User: The target is a DUF2203 family protein from Chloroflexota.

Target sequence: METRYFSVEEANELLADIEPLMERLLERRTKVVESRQQIYQLLAAGNSDFGGPAASELAQDFMVIERLARKIRSHGCIIKDLNNGLVDFLSKRDGREIYLCWRYGEPRVEFFHELHMGFKGRQHI

Starting binder: DEDYESLKETNFDFLDLIKEFFKDIFEVHPKKDEVAKEYEKLLENADKMSVKEFLKELEKFLKKFL

Predicted complex (target, then binder):
């Protein structure tokens, strides 16, 4: 029931907090992706005993990503795509619900889309 | 949501990240059928665990097969 709607101004104010969190999340995700490549290559070469420290480090990396995502979501927004850093803020436009849409790297919240449309369907505010 | 950190309810995007990480990675594993069976069991139990519990089980799984 307690649905929160964001104005463009509110969403933009939150970017000061969200952007640094997303930056750290995506950096750690990059580290995890590199780990995946290394693991795949070792397995393909027939090696399957390269150690508990690597397993522990990977589990810890996943924990960090989850905690950062939870911090971002605690502002009331929705992470739509962790791979590309897509964040939506529920809002209203002309009396109907829409998502304000921000992608990591964009300087501000400038786009929106209908609830069931995604990034490709977004329009300039 | 709100009283406990359930993996099922608060970490939907997180579980998708895990699935994406392990997609196709085990196709080259010498024990791929055993690994796939254990991995699927881990995922089936994920909605009954906290994030901390899941990551501990994931770590055990990884130590066994990597």
């Amino acid at each position: 029931m307690e649905t929160r709607y964001f104005s463009v101004e509110e969403a933009n104010e939150l970017l000061a907090d969200i952007e640094p969190l997303m930056e750290r999340l995506l950096e750690r995700r990059t580290k995890v992706v590199e780990s995946r490549q290394q693991i795949y290559q070792l397995l393909a070469a027939g090696n399957s005993d390269f150690g508990g420290p690597a397993a522990s480090e990977l589990a810890q990396d996943f924990m960090v990503i989850e905690r950062l995502a939870r911090k971002i979501r605690s502002h009331g927004c929705i992470i739509k795509d962790l791979n590309n850093g897509l964040v939506d803020f529920l809002s209203k436009r002309d009396g109907r619900e829409i998502y304000l849409c921000w992608r990591y790297g964009e300087p501000r919240v400038e786009f929106f889309h209908e609830l069931h449309m995604g990034f490709k369907g977004r329009q300039h505010i | 949501d709100e009283d406990y950190e359930s993996l099922k309810e608060t970490n939907f995007d997180f579980l998708d990240l895990i699935k994406e990480f392990f997609k196709d990675i085990f196709e080259v594993h010498p024990k791929k059928d055993e690994v796939a069976k254990e991995y699927e069991k881990l995922l089936e139990n994920a909605d009954k665990m906290s994030v901390k519990e899941f990551l501990k089980e994931l770590e055990k799984f990884l130590k066994k097969f990597l």

All structures and binding effects discussed here come from computer prediction, not from measurement.

The first candidate is N11L/E59A. Binder N11 grazes target R73, while E59 hydrogen-bonds to target S56 and rests against A59. What happens?

Model: The pair is predicted to be strongly deleterious, so the starting design remains the incumbent. The model finds no reliable binding arrangement. Alanine cannot make the S56 hydrogen bond, which may matter, though L11 could share the blame.

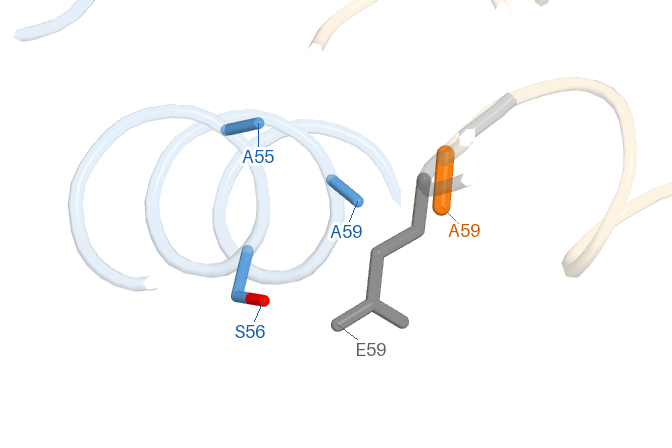
E59A near target A55, S56 and A59, with the old side chain gray, the new one orange and target residues blue, as in all close-ups. Here and below, any dashes link polar atoms that lie close in one sampled model; the text goes by what most predictions agree on, which may be fewer bonds.

User: What about I18E/E20W? I18 lies against target F62, and E20 forms a salt bridge with target R29.

Model: Predicted affinity is far lower, and both are dropped. E18 hardly reaches F62, while W20 trades the salt bridge for contact with target V33 and R36. Putting a charge beside an aromatic ring and removing an ion pair could both be costly.

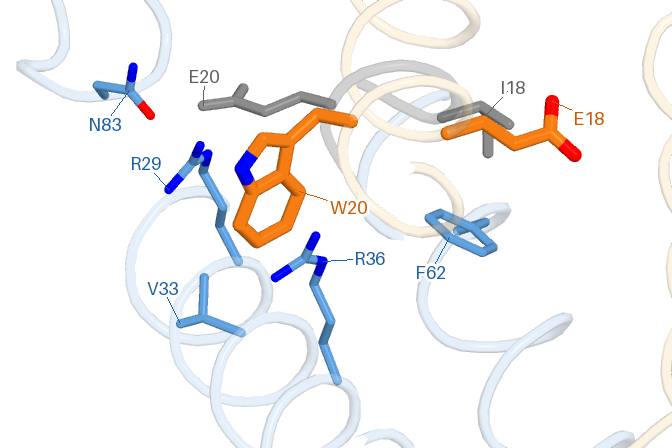
I18E and E20W with target R29, V33, R36 and F62.

User: Next is N11Q/V28P. N11 skims target R73, and V28, in a binder loop, sits against target Y40, L43 and A44.

Model: This is predicted to boost binding and becomes the incumbent. Q11 brushes target I78 and I79, and P28 keeps valine's partners, although binder D13 leaves target L82. Proline may stiffen the loop while staying nonpolar, but its contribution cannot be separated from glutamine's.

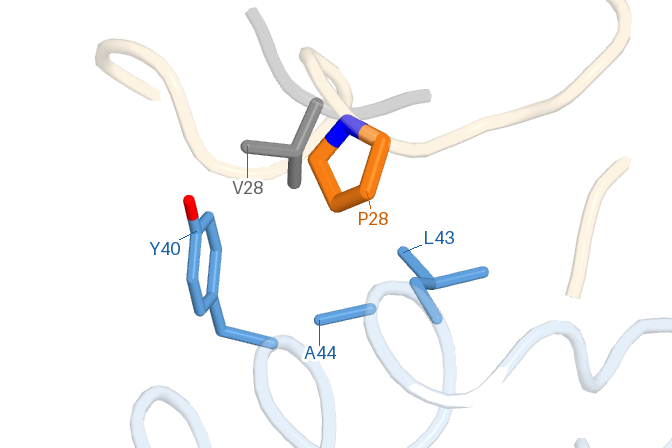
V28P with target Y40, L43 and A44.

User: And F21M/L55M? F21 nestles among target V32, R36, L58 and F62, with a backbone hydrogen bond to R36. L55 meets target F62 and M63.

Model: By the model, this candidate is much less likely to bind, and it is discarded. No dependable complex emerges. Flexible methionines may fill these spaces less well than a flat ring and a branched leucine.

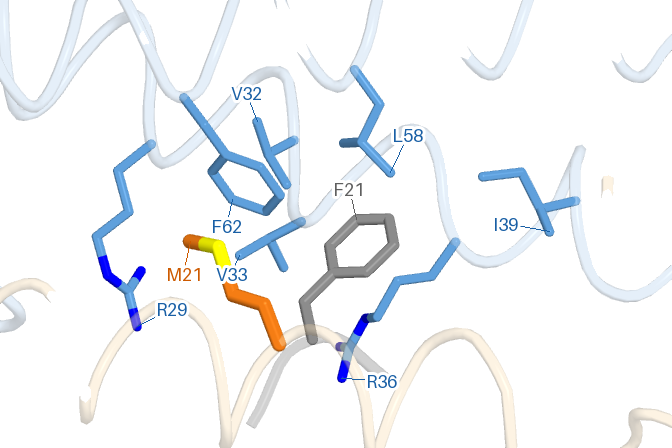
F21M with target V32, R36, I39, L58 and F62.

User: How does I18Y/K52L fare? I18 contacts target F62, and K52 lies along target M63.

Model: It is predicted to diminish binding, so the incumbent stays. Y18 still meets F62, but binder F14 no longer does, and L52 only grazes M63. The larger tyrosine may crowd its neighbor, while leucine may lack lysine's reach.

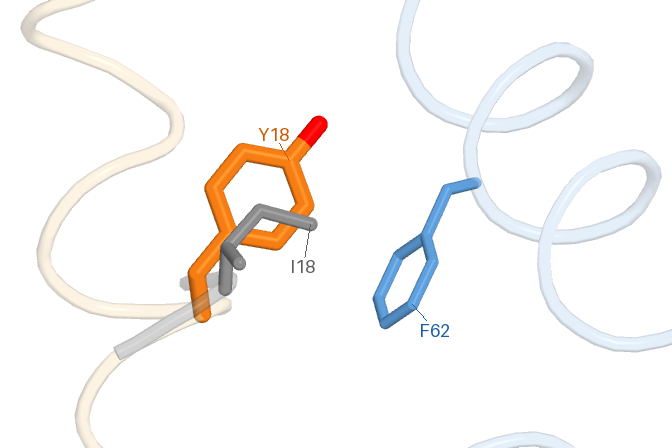
I18Y with target F62.

User: Then I18F/D24S, where I18 leans on target F62 and D24 lightly touches target R36 and Y40?

Model: Predicted affinity falls sharply, and neither is kept. The binder cannot be placed with confidence. A ring at position 18 may again be too bulky, or the loop may depend on aspartate.

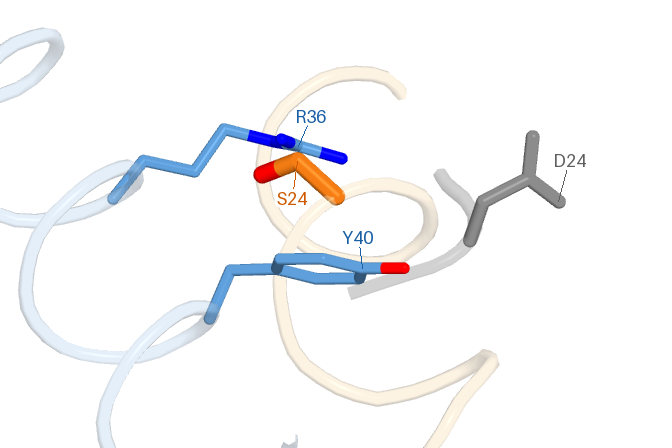
D24S, laid onto the earlier design's pose, with target R36 and Y40.

User: Consider F12V/D24F. F12 rests on target A69, I79 and L82, and D24 sits at the edge of target R36 and Y40.

Model: The model rates this as highly deleterious and gives no trustworthy complex, so the incumbent holds. Valine is probably too small to span phenylalanine's nonpolar patch, and F24 removes a negative charge near R36.

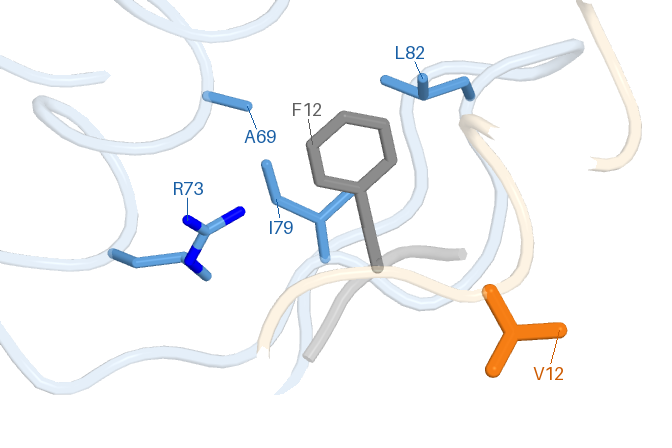
F12V, laid onto the earlier design's pose, with target A69, R73, I79 and L82.

User: What of T10D/I18V? In the incumbent, T10 has only slight contact with target R73, and I18 touches target F62.

Model: Predicted affinity is higher, making this the new incumbent. D10 has no persistent partner, and V18 retains F62. The binder shifts, bringing its F21 onto target I39, I25 onto L43 and P30 onto G46. The smaller valine may let it settle closer, though aspartate's charge near target arginines could also help.

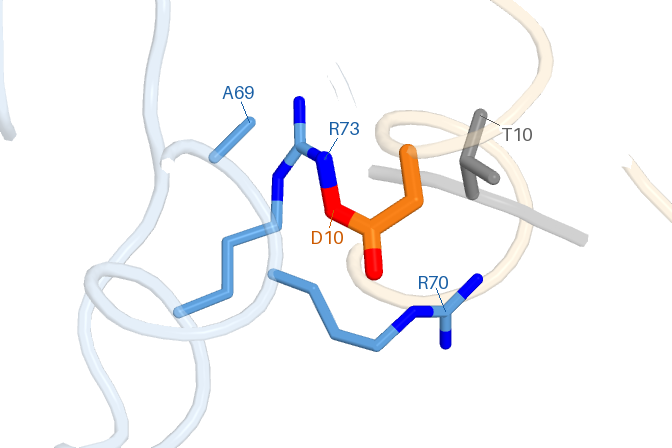
T10D with target A69, R70 and R73.

User: Now D10G/F65Y. D10 makes no lasting target contact, and F65 just reaches target L43.

Model: The pair is predicted to be neutral and is not adopted. G10 also lacks a partner, while Y65 brushes target L43, G46 and N47. Both positions seem peripheral, although opposing effects could cancel.

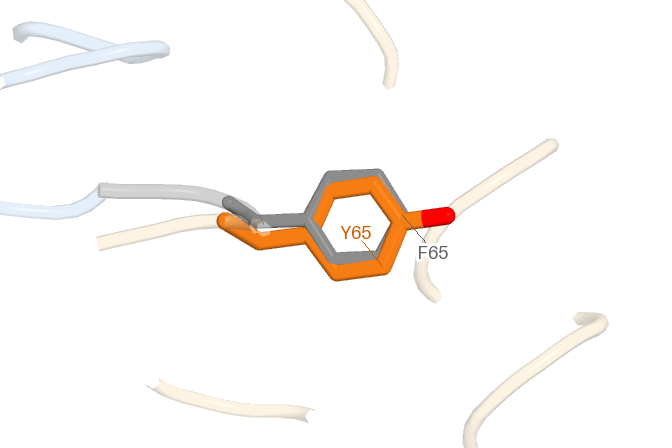
F65Y, with no target residue close enough to be drawn.

User: What about K63R/L66F? K63 touches target G52 and hydrogen-bonds to S56. L66 meets target F50 and G51 and shares a backbone hydrogen bond with S48.

Model: These are predicted to diminish binding greatly and are set aside. R63 keeps lysine's contacts and adds a hydrogen bond to G52, while F66 meets target I39, L43 and F50. But the binder moves: its F21 loses I39, and its I25 and F26 lose L43. The new ring may be displacing them.

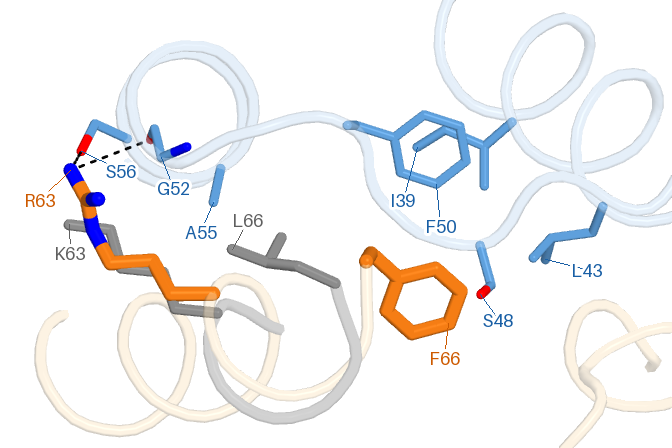
K63R and L66F with target I39, L43, F50, G52 and S56.

User: Next comes D24W/E59Y. D24 skims target R36 and Y40, while E59 hydrogen-bonds to target S56 and touches A59.

Model: Binding is far less likely by the model, and the incumbent stands. The binder repositions, leaving W24 grazing target E66 and Y59 without a stable partner. Binder F21 and K23 lose their backbone hydrogen bonds to R36. Tryptophan may disrupt the loop that presents them.

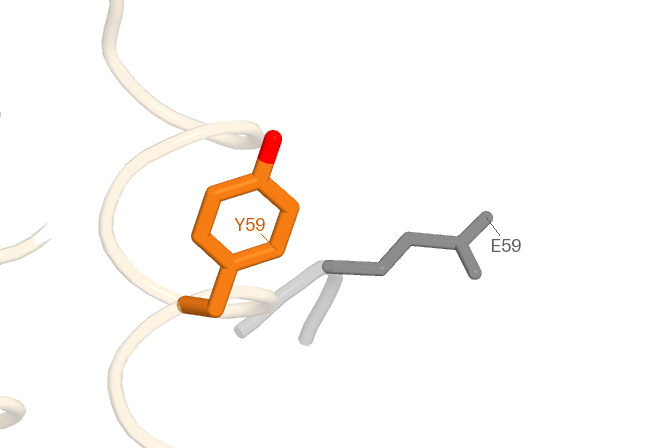
E59Y, with the old binder laid onto the new pose and no target residue close enough to be drawn.

User: And P28Y/H29R? P28 rests against target Y40 and A44, and H29 against target L43 and G46.

Model: This is predicted to be severely deleterious, so neither carries forward. In a shifted complex, Y28 has no consistent contact and R29 scarcely reaches L43. Binder D24 gains a salt bridge with target R36, but binder K23, I25 and P30 lose contacts. This surface probably suits compact side chains.

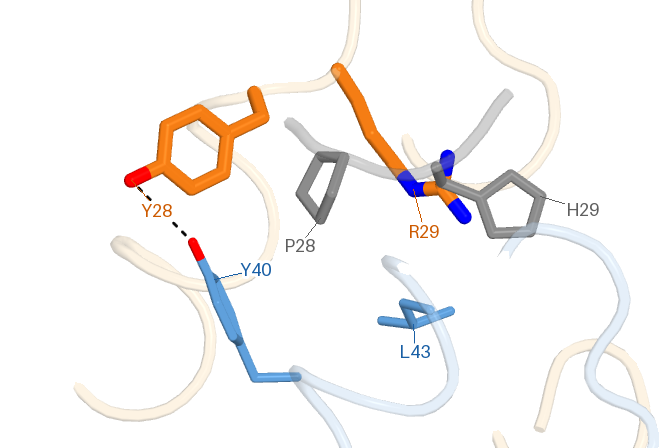
P28Y and H29R, with the old binder laid onto the new pose, near target Y40 and L43.

User: How about D13P/V51T? D13 has no regular target partner, and V51 lies against target E66.

Model: Predicted affinity is lower, and the incumbent is retained. P13 picks up target L82, and T51 still meets E66. The contacts do not explain the decline.

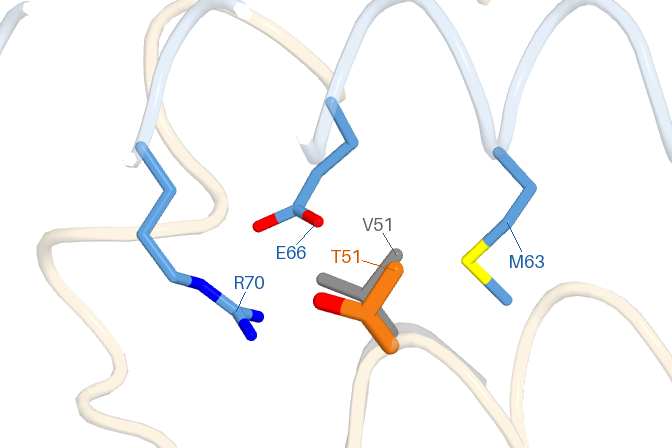
V51T with target M63, E66 and R70.

User: Then F22E/I25F? F22 brushes target R36, L58 and F62, while I25 fits among target R36, I39, Y40 and L43.

Model: A large loss of binding is predicted, with no credible complex, and both are rejected. Glutamate may bring charge into a nonpolar cluster, and phenylalanine may overfill isoleucine's niche.

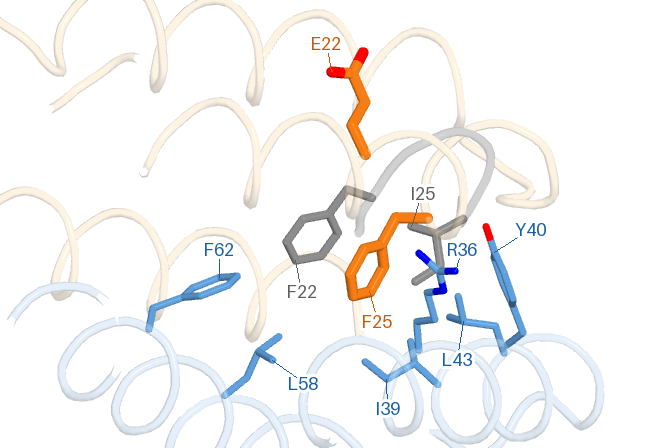
F22E and I25F with target R36, I39, Y40, L43, L58 and F62.

User: What does E9D/E59Y do? E9 has no sustained target contact, and E59 hydrogen-bonds to target S56 beside A59.

Model: It is predicted to be deleterious and is not kept. D9 grazes target K80. Y59 lies against target A55, S56 and A59 without the hydrogen bond, and the binder shifts, giving up the contacts gained with T10D/I18V. Every replacement of E59 so far accompanies a decline, suggesting that its hydrogen bond matters.

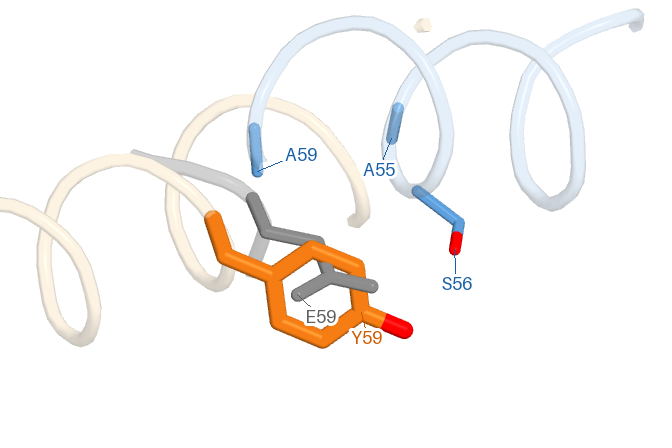
E59Y with target A55, S56 and A59.

User: And L17M/F65Y? L17 sits against target F62 and I65, and binder F65 is at the fringe of target L43.

Model: The pair is predicted to be beneficial and takes over as incumbent. M17 keeps both partners, Y65 brushes target L43, G46 and N47, and binder F22 now settles against F62. Since F65Y was neutral alongside D10G, methionine is the likelier contributor, perhaps flexing to accommodate its neighbors.

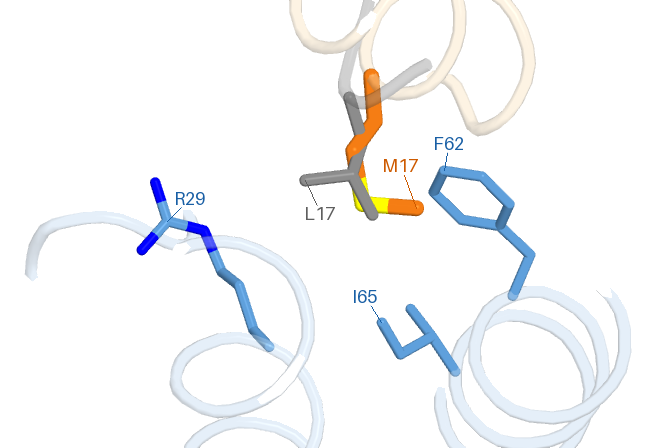
L17M with target R29, F62 and I65.

User: Which design is best overall?

Model: That last incumbent, carrying T10D/N11Q/L17M/I18V/V28P/F65Y. Its predicted binding is far better than the starting design's, and its interface is modelled with confidence.

Final binder: DEDYESLKEDQFDFLDMVKEFFKDIFEPHPKKDEVAKEYEKLLENADKMSVKEFLKELEKFLKKYL

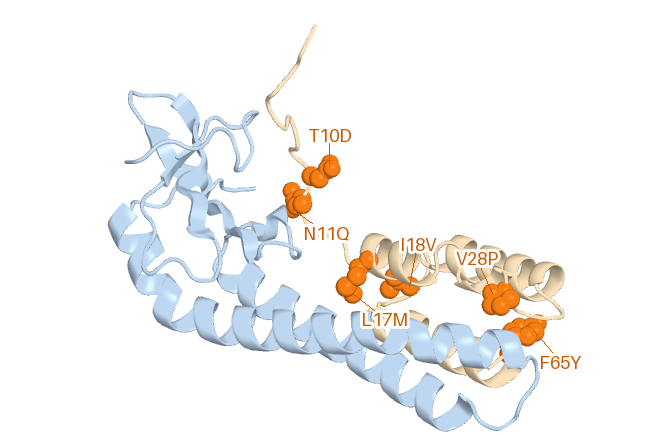
The final complex, with the target pale blue, the binder pale orange and side chains that differ from the start as orange spheres.

User: So what does this target want from a binder?

Model: The predictions favor a closely fitted nonpolar cluster around target F62, supplied by binder F14, M17, V18, F21, F22, L55 and L58. They favor aromatic rings at 21 and 22, flexible methionine at 17 and a small branched residue at 18. Binder F12 adds a ring against target A69, I79 and L82.

The target patch from I39 to A44 appears to suit binder I25, F26, P28, H29 and L66, with aliphatic side chains at 25 and 66 and a compact one at 28. The favored polar anchors are backbone hydrogen bonds from binder F21 and K23 to target R36, and hydrogen bonds from binder E59 and K63 to target S56.

The predictions disfavor aromatic bulk at binder positions 18, 25, 28 and 66, negative charge at 18 or 22, shrinking F12, and replacing D24 or E59. Because every candidate changes two positions, each single-residue preference remains an inference.